The target is Killer protein from Alphaproteobacteria, possibly a single domain of it, and the binder is an antibody Fv.

Target sequence: MIKSFRDKRTAALAEGTAPKGVSTDIARRAVVKLFLIDTATRIEDLRVPPGNELEKLKGDRAGQHSIRVNRQWRICFVWRDGDAYETELVDYHS

Starting design: VH: QVQLQQPGAELVKPGASVKLSCKASGYTFTNYAMHWVKQRPGRGLEWIGRIYPEKGDTAYNEKFKSKATLQVDKPSSTAYMQLSSLTSEDSAVYYCARSYGNIFSAFAYWGQGTTLTVSS VL: QAVVTQESALTTSPGETVTLTCRSSTGALVVGQSANWVQEKPDHLFTGLIGGTSNRYPGVPARFSGSLIGDKAALTITGGQTEDEAIYFCALVSLSSSVFGGGTKLTVL

The site combines the target's N-terminus, a stretch from Ala14 to Ala18, and a helical face bearing hydrophobic Val31, Leu34 and Phe35 beside acidic Asp38. Binder residues are marked heavy or light and numbered sequentially along each chain, not by an antibody scheme. All structures and binding outcomes are computational estimates, and none has been measured. Each round is compared with the baseline, the best design so far.

## Round 1

Q: Is the heavy I103H/heavy F104L/light V31T variant predicted to bind better than the baseline?

A: No, it is predicted to be far poorer. Heavy Ile103 and Phe104 ordinarily cover hydrophobic target residues, including Ile2, Phe5, Leu34 and Phe35, while light Val31 meets target Ala27. The variant has no reliable pose, and no single mutation can be blamed.

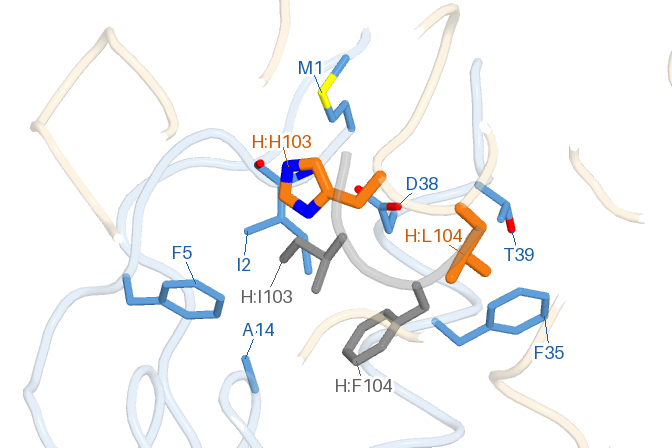
Heavy I103H/F104L near target Ile2, Phe5 and Phe35, with old side chains gray, new ones orange and target residues blue. The close-ups each come from a single predicted structure, whose polar contacts are dashed; the discussion ignores those that don't recur across predictions.

## Round 2

Q: Gain, loss or no change from heavy Y100F/F104L?

A: A large predicted loss. Heavy Tyr100, which rests on target Thr39, loses its hydroxyl, and heavy Phe104 loses its ring. Either might matter, but the new complex is too uncertain to tell.

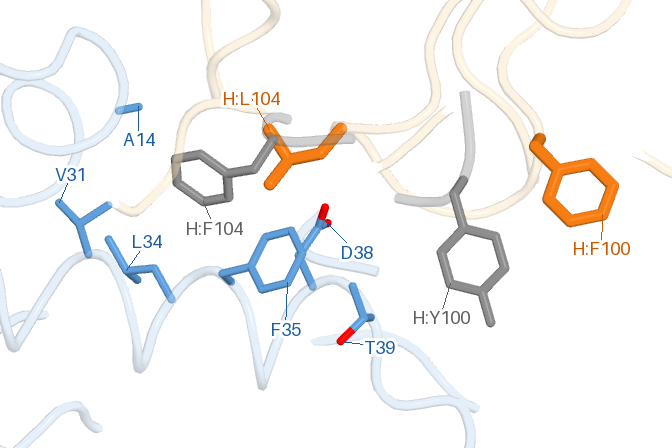
Heavy Y100F/F104L near target Leu34, Phe35 and Thr39.

## Round 3

Q: If heavy G101F/I103S/F104R is introduced, what happens to binding?

A: Predicted binding decreases sharply, with no dependable pose. Two hydrophobic contact residues become polar or charged, and a ring replaces the glycine beside target Met1 and Asp38. Lost packing and crowding are both plausible.

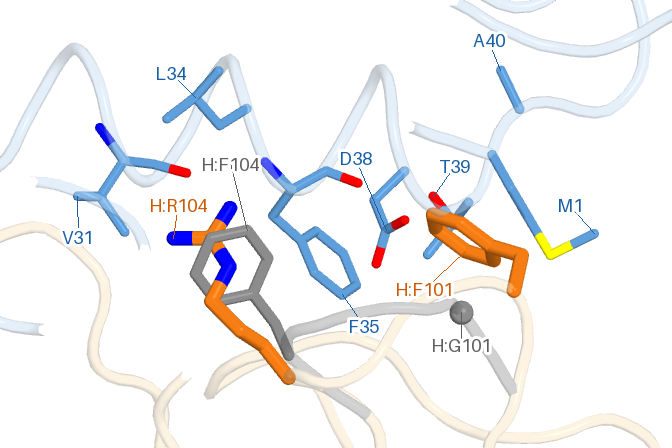
Heavy G101F/F104R, laid onto the earlier pose, near target Met1, Phe35 and Asp38.

## Round 4

Q: Is heavy Y32G/light S94G better, worse or the same as the baseline?

A: Far worse, by prediction. Glycine removes the side chains that touch target Met1 and Glu15, respectively, and may also loosen the loops. No convincing complex emerges.

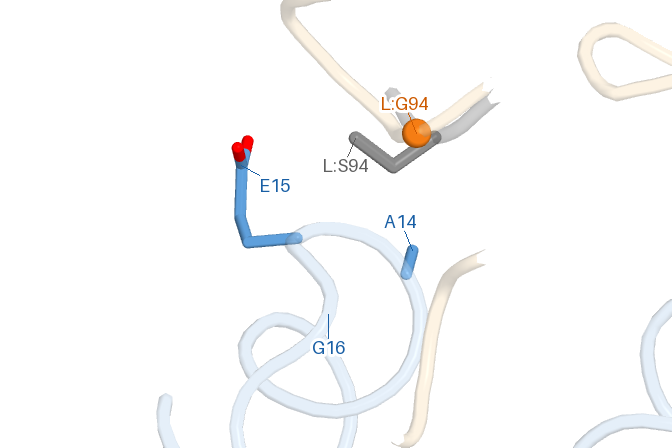
Light S94G, laid onto the earlier pose, near target Ala14, Glu15 and Gly16.

## Round 5

Q: Does heavy Y32M/I103F/F104N lose or gain affinity?

A: It loses much of its predicted affinity and cannot be placed reliably. The ring on target Met1 disappears, a bulkier residue faces target Ile2 and Phe5, and a polar amide replaces the ring on target Leu34 and Phe35. Any of these could spoil the fit.

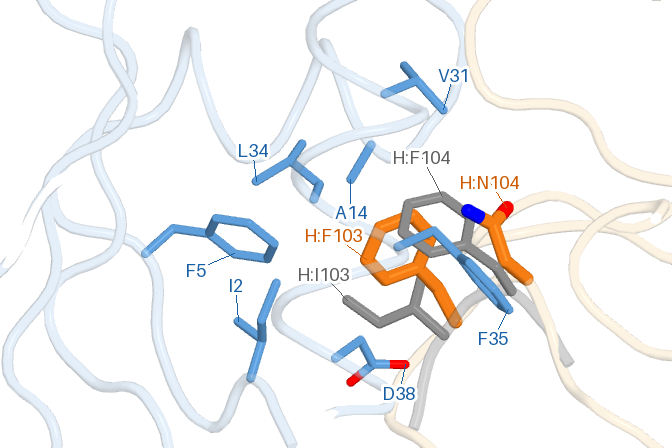
Heavy I103F/F104N near target Ile2, Phe5, Leu34 and Phe35.

## Round 6

Q: Is heavy N102D/light V30I expected to make a better binder?

A: No, a much poorer one is expected, with an uncertain pose. Heavy Asn102 hydrogen-bonds to the target's Ile2 backbone and, through its own backbone, to target Asp38. Aspartate may be repelled there, although the larger light Ile30 beside target Gly16 could also contribute.

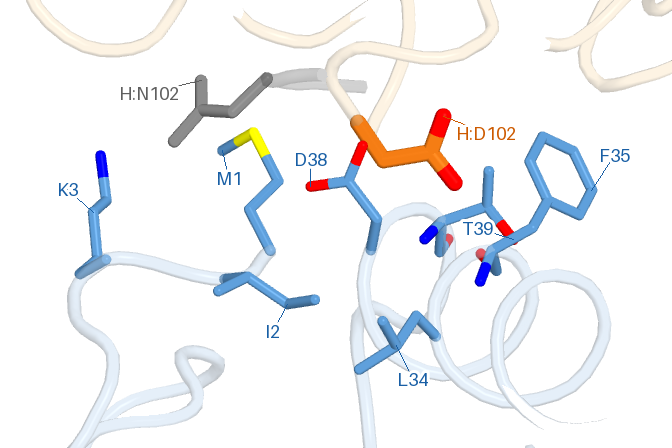
Heavy N102D, laid onto the earlier pose, near target Met1, Ile2 and Asp38.

## Round 7

Q: Gain, loss or no change from light L95G?

A: A predicted gain, and it becomes the baseline. Glycine keeps the backbone hydrogen bond to target Ala14 but gives up packing against Ala14 and Glu15. Light Ser34 replaces light Asn55 against target Phe35, while heavy Ile103 and Phe104 lose contact with target Ala14 and Val31, respectively. These contacts do not readily explain the gain.

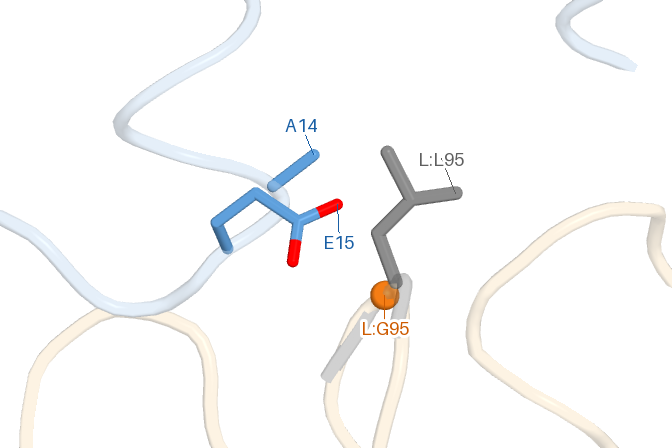
Light L95G beside target Ala14 and Glu15.

## Round 8

Q: What happens to binding with light L29G?

A: Predicted binding increases, and the mutation is kept. Both leucine and glycine only graze target Arg28, so the contacts offer no explanation. Glycine may let the loop settle differently.

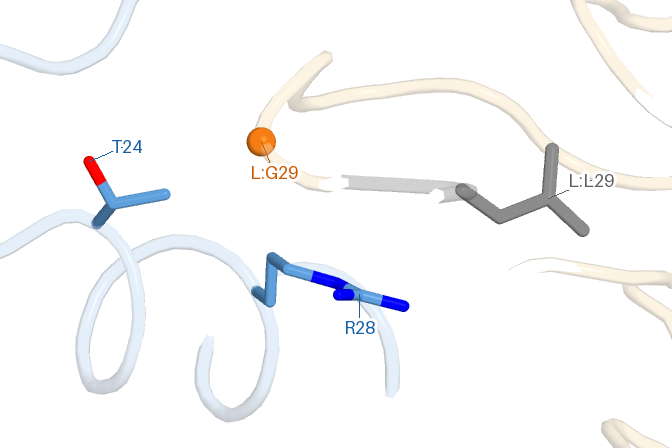
Light L29G near target Thr24 and Arg28, with the old binder laid onto the new pose.

## Round 9

Q: Is heavy D57N/N102G better, worse or the same?

A: It is computed to be far worse, with no trustworthy pose. Heavy Asp57 has no lasting target contact, whereas heavy Asn102 engages target Met1, Ile2 and Asp38. That makes N102G the likelier cause, though this round does not isolate it.

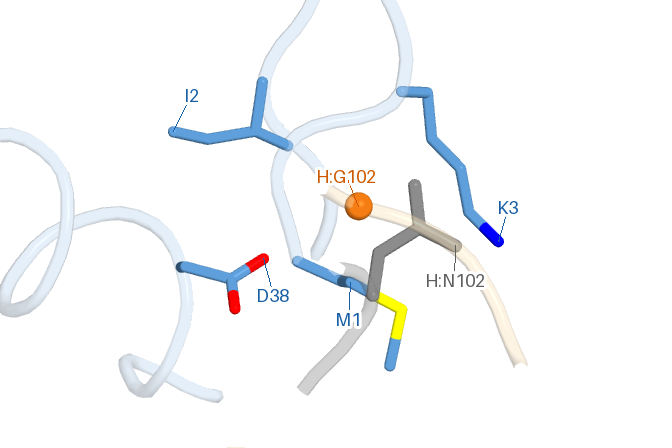
Heavy N102G near target Met1, Ile2, Lys3 and Asp38.

## Round 10

Q: Does light S96G lose or gain affinity relative to the baseline?

A: It loses predicted affinity. Light Ser96 hydrogen-bonds to target Glu15 through both side chain and backbone, while glycine keeps no stable contact. A small hydroxyl appears to suit this carboxylate.

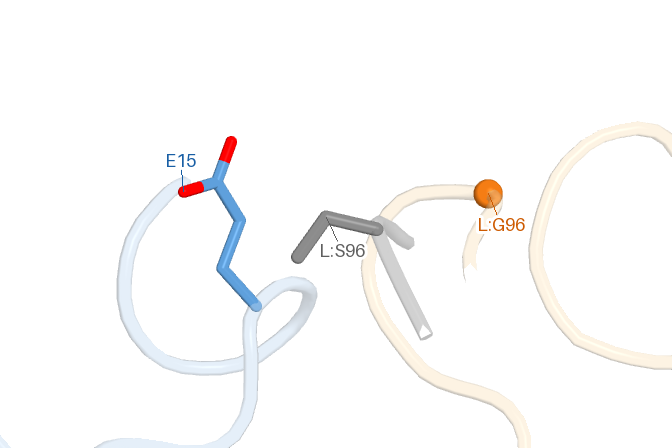
Light S96G beside target Glu15.

## Round 11

Q: Is heavy N102G/light S96G predicted to bind better than the baseline?

A: No, its predicted binding is far poorer. The light Ser96 bonds vanish again, and heavy Gly102 retains only the backbone bond to target Asp38, losing Met1 and Ile2. Other binder residues lose packing against target Met1, Phe35 and Thr39. Since light S96G alone costs less, the heavy Asn102 side chain appears important in itself.

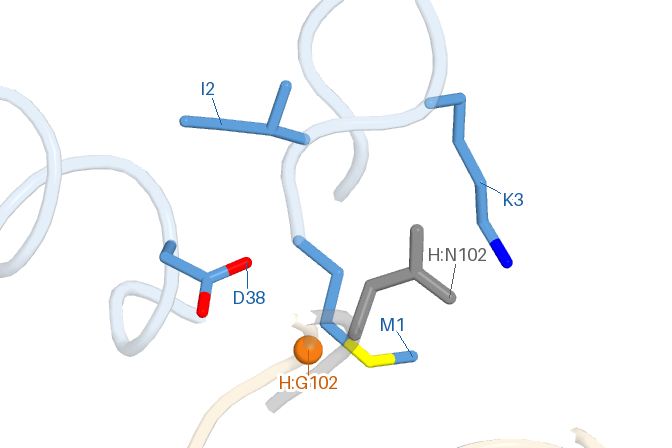
Heavy N102G beside target Met1, Ile2 and Asp38.

## Round 12

Q: Gain, loss or no change from heavy G101L?

A: A large computed loss, leaving no credible pose. Heavy Gly101 lies just within reach of target Met1 and Asp38. Leucine is probably too bulky for that space, and offers the carboxylate no polar partner.

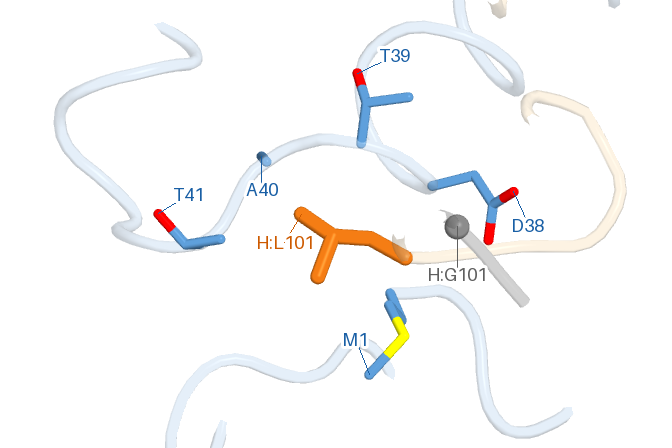
Heavy G101L, laid onto the earlier pose, near target Met1, Asp38 and Thr39.

## Round 13

Q: If light V31A is introduced, what happens to binding?

A: Predicted binding stays about level, and the baseline keeps valine. Alanine still touches target Arg28 but no longer Gly16, suggesting that the extra packing contributes little.

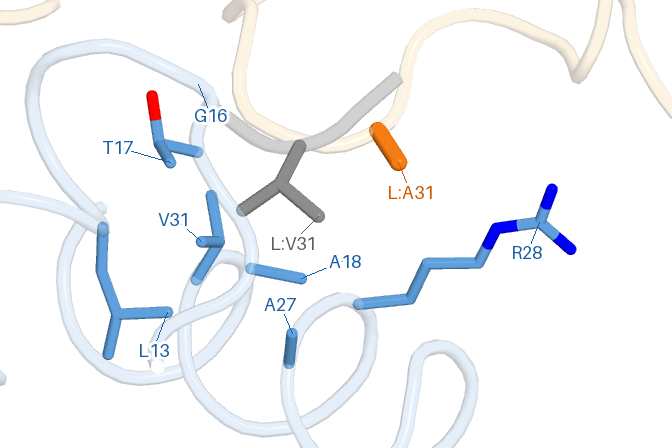
Light V31A near target Gly16, Ala27 and Arg28.

## Round 14

Q: Is light S94R better, worse or the same as the baseline?

A: Worse, by prediction. Arginine lies against target Glu15 as serine does, with no salt bridge appearing. Heavy Ile103 gains packing against target Asp38, and light Asn55 loses target Thr39. The cause is unclear, but an opposite charge alone does not seem to help.

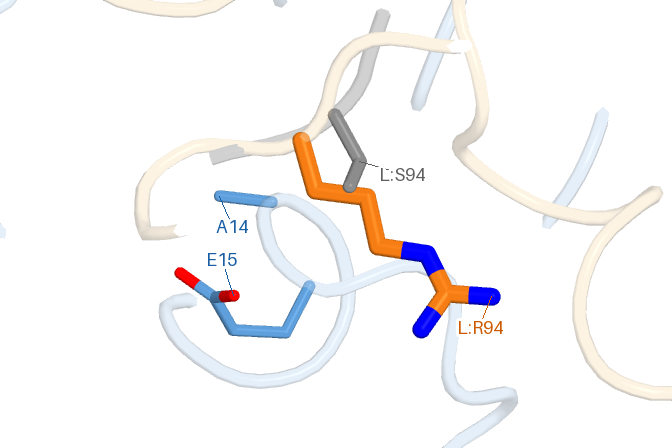
Light S94R beside target Ala14 and Glu15.

## Round 15

Q: Does heavy F104E/light V31I/light S96Y lose or gain affinity?

A: Its expected affinity falls steeply, and its pose is unresolved. Glutamate replaces a ring that sits among hydrophobic target residues and beside Asp38, a likely mismatch on both counts. The serine bonded to target Glu15 also goes, and light Val31 grows, so the blame cannot be apportioned.

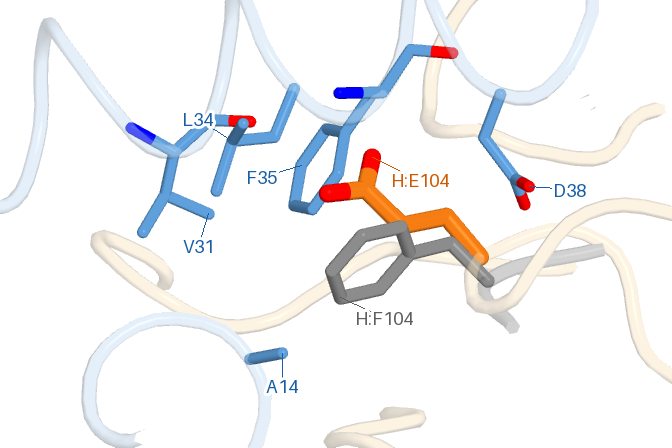
Heavy F104E, laid onto the earlier pose, near target Leu34, Phe35 and Asp38.

## Round 16

Q: Is light G32L/N55V expected to make a better binder?

A: Yes, it is the better predicted binder, and both mutations enter the baseline. Light Gly32 only skims the target, whereas leucine settles against Gly16, Ala27 and Arg28. Light Val55 touches target Thr39 as asparagine does. The added packing is a plausible cause, though neither mutation is tested alone.

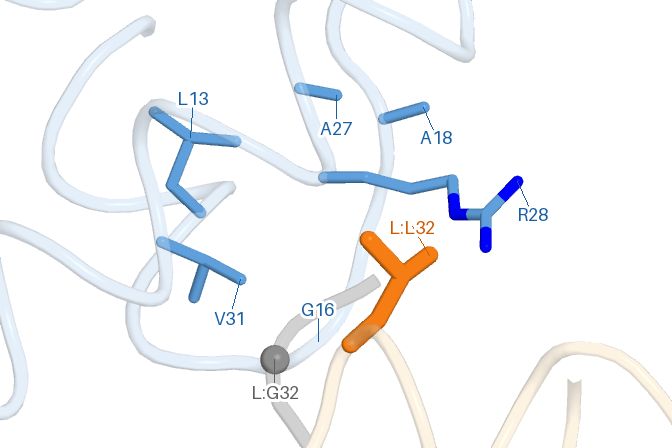
Light G32L near target Gly16, Ala27 and Arg28.

## Round 17

Q: Gain, loss or no change from light L32Y?

A: A predicted loss, so leucine stays. Tyrosine keeps contact with target Gly16 and Ala27 but trades Arg28 for Ala18. Its longer, flatter side chain may fit this surface less well.

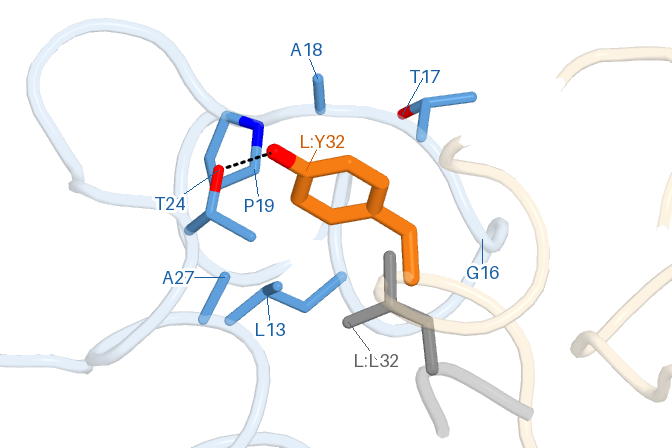
Light L32Y near target Gly16, Ala18 and Ala27.

## Round 18

Q: What happens to binding with heavy G101S/light V55N/light G95L?

A: Predicted binding increases, and all three are kept. Heavy Ser101 nestles against target Met1 and Asp38 and hydrogen-bonds to Asp38, apparently fitting where leucine does not. Heavy Asn102 gains packing against target Ile2 and Lys3. The light mutations restore starting residues: Asn55 still meets target Thr39, and Leu95 again covers target Ala14 and Glu15. Their separate contributions are unknown.

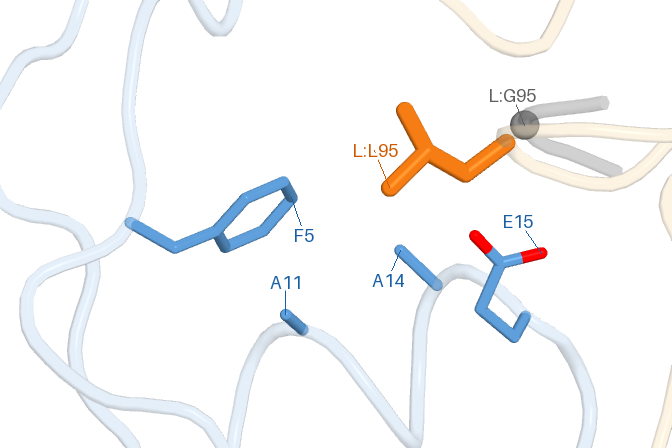
Light G95L near target Phe5, Ala14 and Glu15.

## The resulting design

The round 18 design is the best overall and is predicted to bind far better than the start, with a confidently modelled interface. Its net mutations are heavy G101S and light L29G/G32L.

Final sequence: VH: QVQLQQPGAELVKPGASVKLSCKASGYTFTNYAMHWVKQRPGRGLEWIGRIYPEKGDTAYNEKFKSKATLQVDKPSSTAYMQLSSLTSEDSAVYYCARSYSNIFSAFAYWGQGTTLTVSS VL: QAVVTQESALTTSPGETVTLTCRSSTGAGVVLQSANWVQEKPDHLFTGLIGGTSNRYPGVPARFSGSLIGDKAALTITGGQTEDEAIYFCALVSLSSSVFGGGTKLTVL

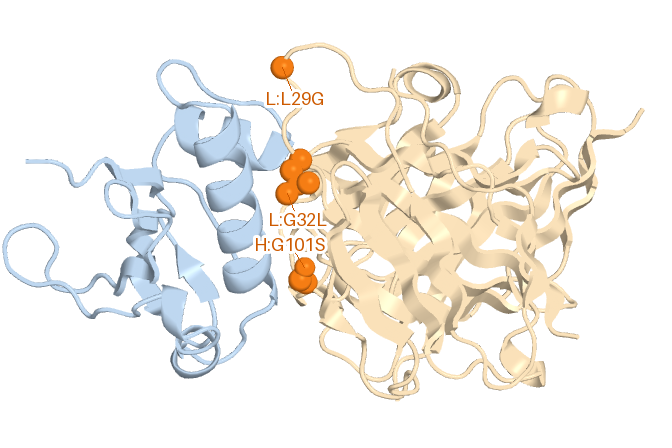
The final complex, with the target pale blue, the binder pale orange and side chains that differ from the start as orange spheres.

## What this target wants

The predictions favor an interface centered on heavy CDR3, where residues 101 to 104 hydrogen-bond to target Asp38, mostly through their backbones. Heavy 101 is best kept small, as serine or glycine, and heavy Asn102 supplies an amide for the target's Ile2 backbone. Hydrophobic heavy Ile103 covers target Ile2 and Phe5, and aromatic heavy Phe104 covers Ala14, Leu34 and Phe35. Every variant replacing either fares far worse, though always with other mutations present.

On the light chain, the predictions favor Ser94 and Ser96 beside target Glu15, glycine at 29, and leucine at 32, which ends up against target Arg28, Val31 and Phe35. Light 31 tolerates alanine, while light 55 (asparagine or valine) and light 95 (leucine or glycine) appear in improved designs either way.

They argue against bulk at heavy 101, losing the amide at heavy 102, and polar or charged replacements at heavy 103 and 104, as well as tyrosine at light 32, arginine at light 94 and glycine at light 96.